Q: The target is a bacterial prolyl 3,4-dihydroxylase TPA1/OFD1 N-terminal domain-containing protein.

Target sequence: MILPDFSRTVNRSDPFPNFRSQDVIDRELADAMLDWLDEEAPWKLRIADFYEQHEFSLSDRPGPGILGAFTSGPFVKAVGSELSRRFAAPSLALVDVTVHRLVEGQTIKVHNDEIGEEETHRLLLQVNRGWRAEQGGLLMLFAGDDSASLTDVVMPSHRSAFAFEISQQSYHAVSTVRTGARDTIVYTFRKTG

Starting minibinder: MKYEDLTEEQKEQFKEIIRKNGGFTSLMFKEGFKLFRKLDKKPPDDSAEEFLDVMAALIKEVD

Co-folded model of the target and the binder:
Amino acid sequence: MILPDFSRTVNRSDPFPNFRSQDVIDRELADAMLDWLDEEAPWKLRIADFYEQHEFSLSDRPGPGILGAFTSGPFVKAVGSELSRRFAAPSLALVDVTVHRLVEGQTIKVHNDEIGEEETHRLLLQVNRGWRAEQGGLLMLFAGDDSASLTDVVMPSHRSAFAFEISQQSYHAVSTVRTGARDTIVYTFRKTG
Amino acid sequence: MKYEDLTEEQKEQFKEIIRKNGGFTSLMFKEGFKLFRKLDKKPPDDSAEEFLDVMAALIKEVD
């Protein structure tokens, strides 16, 4: 049974509640997912007000073989339980598991993801083998909706995760990708209670 | 403020912050961005990304 490993996790509260984890999945699993994303994944280009990215629902289109683990009941339950425990959220239901790819020139402008109670918690699982800071695509965390309020920066390192409560204060952005493809598996949950 | 706007002394200040904090870490970022805002006289429309560009260039120069 393939489960996420949150033993290397650090909690933060600044600029908003979040946690970060390293080595969440085995290298072989992460590398296999990246290979599939490069070769066969059913990407759809999405253009919105503050971002442009390639995406698809992994819940709808799971990968073959061991890649099915990312949307398996046990794996999803483990992610939801970790979010529930770390953010003291009593009950969380999965909304979707999606994959987001940013390529050269693409960026996500400052936003907080807050759209009412339909989506309340996210975990961002990165599959970006050998990612270096000069490639861009860095997760930027802000105290407000202003670029000058930049508080922290998180590398989208391979096999790492970043998780947060969606709120009016959860401002973040992704810096422009300069080279390569920046891939994120996004677990989105909603509070049910 | 871009990489080209920095004096050699200013570049060394940022490099010392990188060395002290072991590369791209939260501590490097907090110290570095504080210095960056102190030195940058322009309105910071895209100052977060400019800072990251400067630090990415300088981190390659640190041994």
């Amino acid at each position: 049974m393939i489960l996420p490993d949150f033993s290397r996790t650090v909690n933060r509260s600044d600029p908003f509640p979040n946690f970060r984890s390293q080595d969440v999945i085995d290298r072989e699993l992460a590398d296999a997912m990246l290979d599939w994303l490069d070769e066969e994944a059913p990407w759809k280009l999405r253009i919105a007000d503050f971002y442009e990215q390639h995406e698809f629902s992994l819940s709808d289109r799971p990968g073959p073989g061991i890649l099915g683990a990312f949307t398996s009941g046990p794996f999803v339950k483990a992610v939801g339980s970790e979010l529930s425990r770390r953010f003291a959220a009593p009950s969380l239901a999965l909304v979707d598991v999606t994959v987001h790819r940013l390529v050269e020139g693409q960026t996500i402008k400052v936003h907080n993801d807050e759209i009412g109670e339909e989506e309340t918690h996210r975990l961002l699982l990165q599959v970006n083998r050998g990612w270096r800071a000069e490639q861009g695509g860095l997760l930027m965390l802000f105290a407000g909706d202003d670029s000058a309020s930049l508080t922290d920066v998180v590398m989208p390192s391979h096999r790492s995760a970043f998780a947060f409560e969606i709120s009016q204060q959860s401002y973040h952005a992704v810096s422009t990708v300069r080279t390569g493809a920046r891939d994120t598996i996004v677990y989105t949950f909603r509070k049910t209670g | 403020m871009k990489y080209e706007d920095l004096t050699e002394e200013q570049k060394e200040q940022f490099k010392e912050i990188i060395r002290k904090n072991g590369g791209f870490t939260s501590l490097m970022f907090k110290e570095g961005f504080k210095l960056f805002r102190k030195l940058d006289k322009k309105p910071p429309d895209d100052s977060a990304e400019e800072f990251l560009d400067v630090m990415a260039a300088l981190i390659k120069e640190v041994d």

A: All structures and binding outcomes here are computed, not measured.

Q: The binder's Ser26, in helix 2, hydrogen-bonds to the target's Asp152. How would you characterise the outcome of Ser26→Glu?

A: Predicted binding is about unchanged, so Ser26 stays. Glutamate forms salt bridges with the target's Arg12 and Arg20 but sits near the negative Asp152, so attraction and repulsion may cancel.

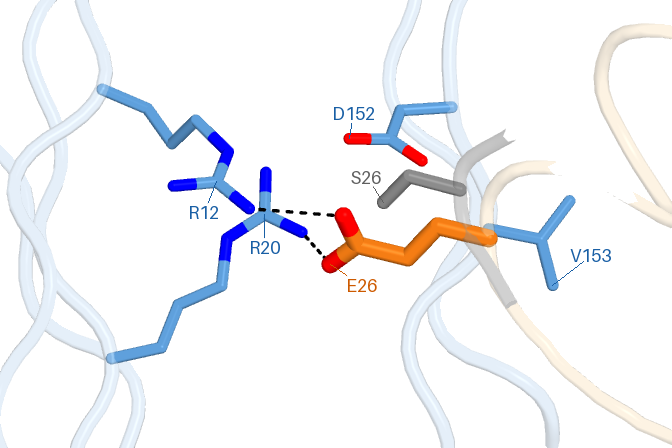
Ser26→Glu, with the old side chain gray, the new one orange, and target residues Arg12, Arg20, Asp152 and Val153 blue. Each close-up shows one of several predicted models, with close polar atoms joined by dashes; the description keeps to bonds found in a majority of the models.

Q: Binder Asp45, in helix 3, only grazes target Ser147. What is the predicted consequence of Asp45→Arg?

A: None. Arginine also just brushes Ser147, probably too little contact for the charge reversal to matter. The baseline keeps Asp45.

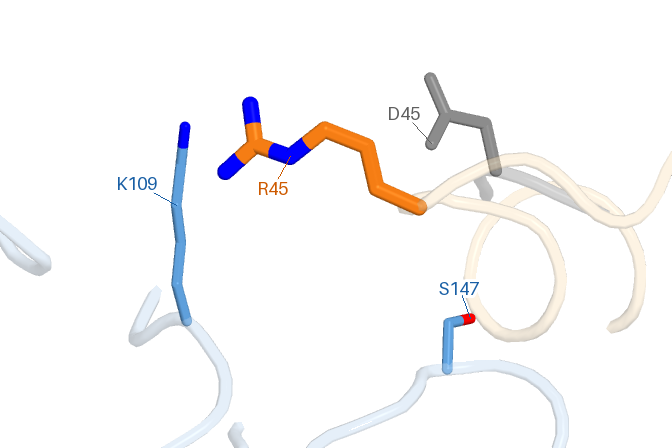
Asp45→Arg beside target Lys109 and Ser147.

Q: Asp63, in the binder's terminal loop, has no lasting contact with the target. Is binding impaired by Asp63→Asn?

A: Not at all; it's predicted to be enhanced, and Asn63 joins the baseline. Asparagine doesn't engage the target either. Elsewhere, binder Thr25 and Phe29 pick up target Met155 and Leu138 respectively, while binder Phe24 leaves Ala133 and Leu138. These contacts don't clearly explain the gain.

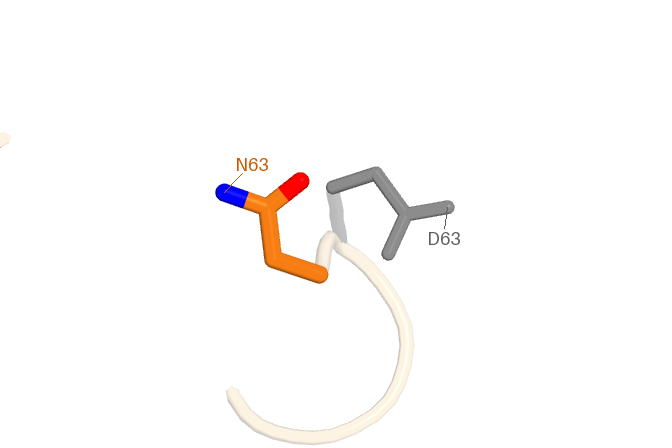
Asp63→Asn, with the old binder laid onto the new pose and no target residue near enough to draw.

Q: Binder Ala48, in helix 3, rests against target Phe142 and Leu150, and its backbone hydrogen-bonds to Ser147. Would Ala48→Ser be a step backward?

A: Yes, predicted binding worsens. Serine holds on to Phe142 alone, and its hydroxyl probably suits this greasy patch poorly.

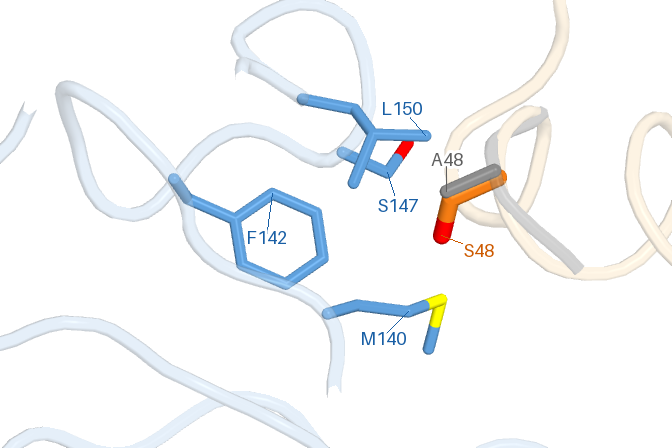
Ala48→Ser among target Met140, Phe142, Ser147 and Leu150.

Q: Further along helix 3, Ala56 lies against target Glu134. How does Ala56→Arg fare?

A: Modelled binding is impaired. Arginine still touches Glu134 but brings its positive charge near the target's Arg178. Repulsion, added bulk or both may be responsible.

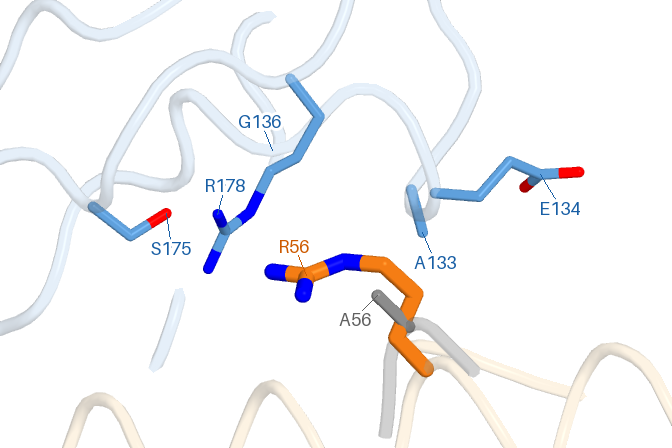
Ala56→Arg with target Ala133, Glu134 and Arg178.

Q: Back at binder Ala48, beside target Phe142, Leu150 and Ser147, what verdict describes the prediction for Ala48→Glu?

A: Decline. Glutamate contacts target Met140, Phe142 and Ser147, but gives up Leu150 and the backbone hydrogen bond. Placing a charge among nonpolar side chains is probably costly.

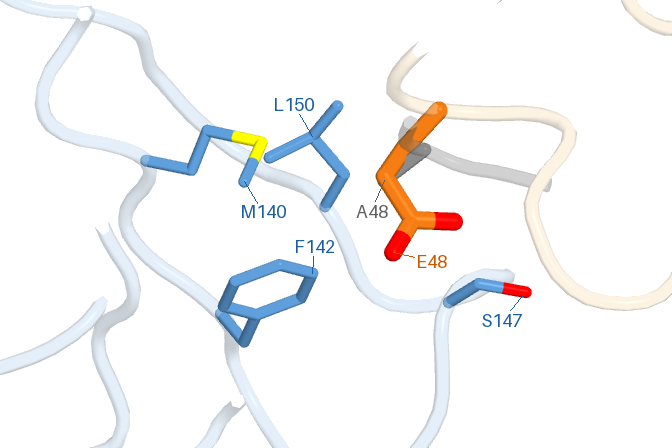
Ala48→Glu among target Met140, Phe142, Ser147 and Leu150.

Q: Is binding impaired by Ala48→Trp, which puts a large aromatic ring in that same spot?

A: Yes, it's predicted to be impaired. Tryptophan also reaches target Met140, Phe142 and Ser147 and loses Leu150, while binder Phe33 comes away from target Ala148. The ring may be too bulky to seat well.

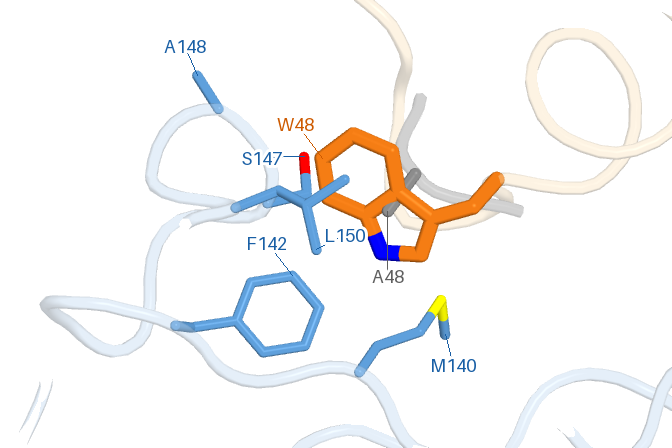
Ala48→Trp among target Met140, Phe142, Ser147, Ala148 and Leu150.

Q: Would Ser26→Lys, replacing the binder's hydrogen-bond partner for target Asp152, be a step backward?

A: Yes, computed binding worsens, so the baseline still carries only Asp63→Asn. Lysine forms salt bridges with target Asp14 and Asp152 but approaches the positive Arg12. With both charges on this part of the target, either glutamate or lysine seems to meet repulsion along with attraction.

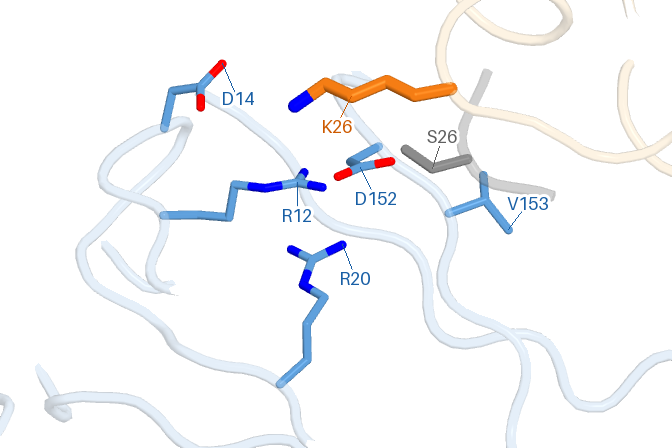
Ser26→Lys with target Arg12, Asp14, Arg20 and Asp152.

Q: Binder Ala48 still touches target Phe142 and Leu150, with its backbone bonded to Ser147. How would you characterise Ala48→Leu?

A: Predicted binding is greatly improved, and Leu48 enters the baseline. Leucine drops the backbone bond but keeps Phe142 and Leu150 and adds target Met140. The binder also shifts: its Phe24 settles against target Val153, Val154 and Met155, and its Ser26 loses the bond to Asp152. A medium-sized hydrophobic side chain probably fills space that alanine leaves empty, without the polarity of serine and glutamate or the bulk of tryptophan.

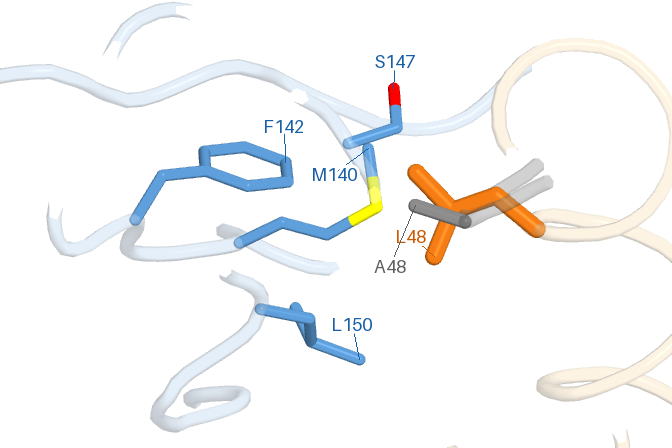
Ala48→Leu among target Met140, Phe142, Ser147 and Leu150.

Q: A helical turn away, binder Leu52 nestles against target Met140 and Val153. What is expected of Leu52→Met?

A: Decline. Methionine keeps both and adds target Leu138 and Ser175, but binder Ser26 loses a hydrogen bond to the backbone of target Thr151. Touching more residues need not mean a better fit, and the more flexible methionine may cost more to hold in place.

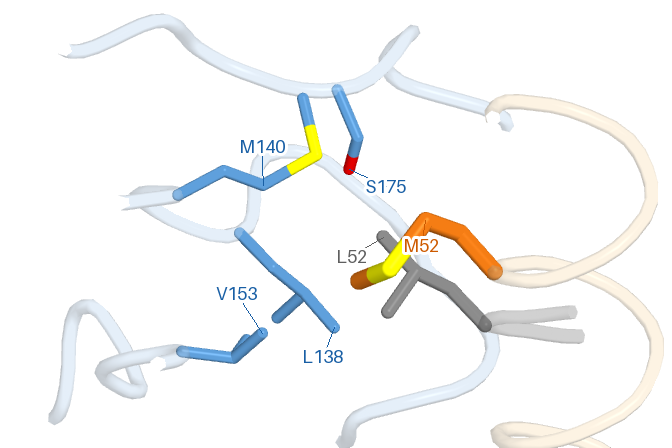
Leu52→Met with target Leu138, Met140, Val153 and Ser175.

Q: Binder Glu49, in helix 3, touches target Ser175, hydrogen-bonds to Thr176's side chain and backbone, and forms a salt bridge with Arg178. Does Glu49→Gln impair binding?

A: Yes, according to the prediction. Glutamine keeps the Thr176 bonds but loses Ser175 and the salt bridge. Removing the negative charge is a plausible cause, since a neutral amide generally accepts hydrogen bonds less strongly than a carboxylate.

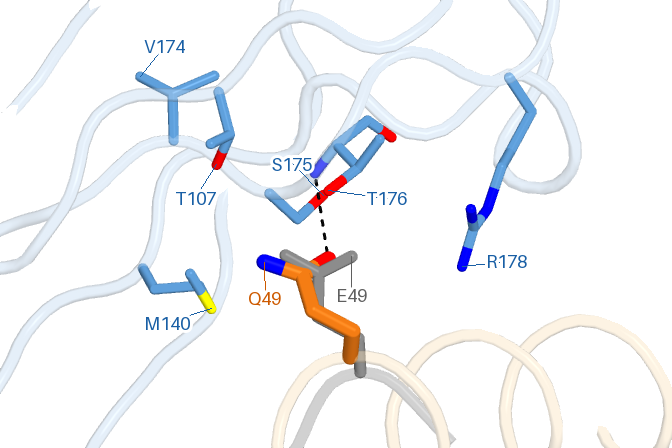
Glu49→Gln with target Ser175, Thr176 and Arg178.

Q: In the current baseline, binder Ala56 only skims target Ala133. Would Ala56→His be a step backward?

A: Yes, predicted binding worsens sharply. Histidine contacts target Glu134 and hydrogen-bonds to Arg178, but the binder moves and its Phe24 loses target Val153, Val154 and Met155. Together with the arginine variant, this suggests there is little room for a large side chain here.

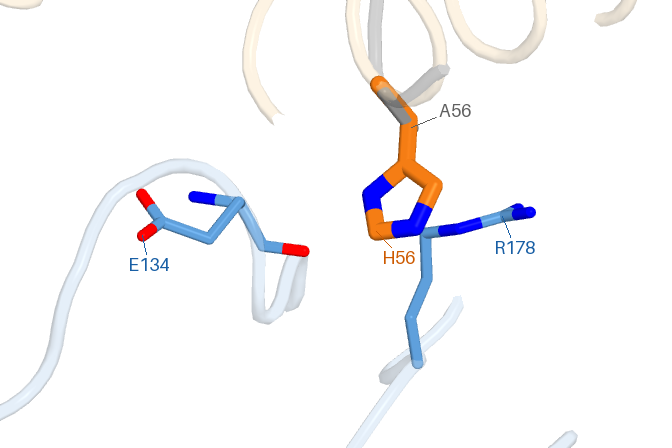
Ala56→His near target Glu134 and Arg178, with the old binder laid onto the new pose.

Q: Binder Phe29, in helix 2, leans on target Asp152 and Val153. What is the outcome of Phe29→Lys?

A: Predicted binding is severely impaired. The binder can't be placed reliably on the target, so there are no new contacts to describe. Trading an aromatic ring for a flexible, charged chain probably removes a hydrophobic anchor.

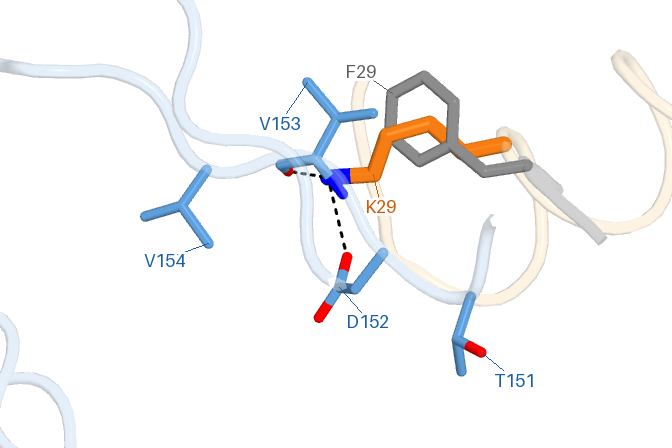
Phe29→Lys with target Thr151, Asp152, Val153 and Val154.

Q: Binder Glu49 still engages target Ser175, Thr176 and Arg178. Can you give the prediction for Glu49→Asp?

A: Improvement. Asp49 joins the baseline. Like glutamine, it keeps the Thr176 hydrogen bonds and loses Ser175 and the Arg178 salt bridge, so that bridge appears dispensable. Meanwhile, binder Leu52 gains target Leu138, binder Ala56 gains Glu134, and binder Leu48 trades Leu150 for Ser147. The shorter acid may preserve charged hydrogen bonds while letting helix 3 settle better.

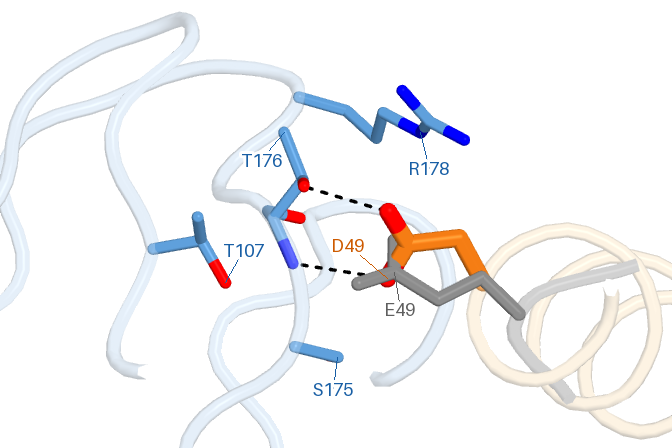
Glu49→Asp with target Thr107, Ser175, Thr176 and Arg178.

Q: Binder Lys30, in helix 2, forms a salt bridge with target Asp14 and touches Thr151. Is binding impaired by Lys30→Glu?

A: Yes, modelled binding is impaired, so Lys30 stays. Glutamate keeps Thr151 but cannot pair with Asp14, the likely reason for the decline. Binder Ser26 also loses its bond to the Thr151 backbone.

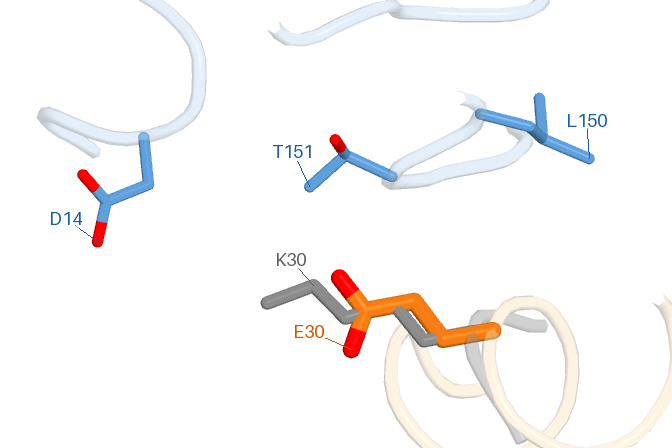
Lys30→Glu with target Asp14, Leu150 and Thr151.

Q: Which variant ranks best overall?

A: The one carrying the substitutions Ala48→Leu, Glu49→Asp and Asp63→Asn. It is predicted to bind far better than the start, with a confidently modelled interface.

Its sequence: MKYEDLTEEQKEQFKEIIRKNGGFTSLMFKEGFKLFRKLDKKPPDDSLDEFLDVMAALIKEVN

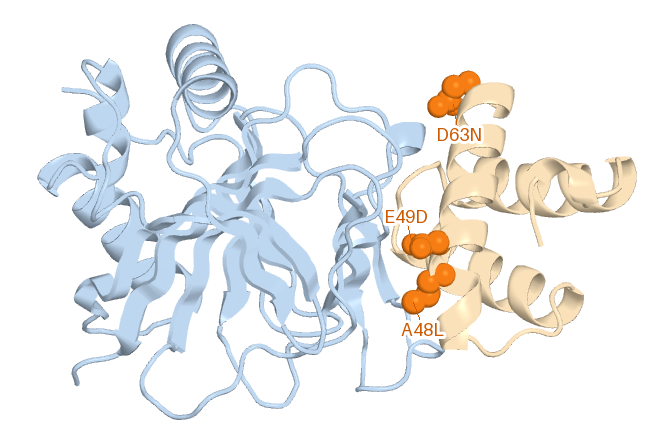
The whole final complex, with the target pale blue, the binder pale orange, and the side chains that differ from the start as orange spheres.

Q: What does this target want from a binder?

A: The predictions favor a hydrophobic core. On binder helix 3, that means leucines at 48 and 52, covering target Leu138, Met140, Phe142 and Val153. On helix 2, it means keeping Phe29 against target Val153. Binder Phe24, Phe33 and Phe51 extend the packing, though no substitution tests them.

Around that core, they favor a short acid at binder position 49 for target Thr176, a positive charge at 30 for target Asp14, and a small residue at 56. Serine suffices at 26, where neither charge helps. Binder Asp53 and Lys60, also untested, form salt bridges with target Arg178 and Glu134 respectively, and Asn63 is preferred for no evident structural reason.

On the binder, they argue against polar or oversized side chains at 48, methionine at 52, bulk at 56, glutamine at 49, lysine at 26 or 29, and an acid at 30.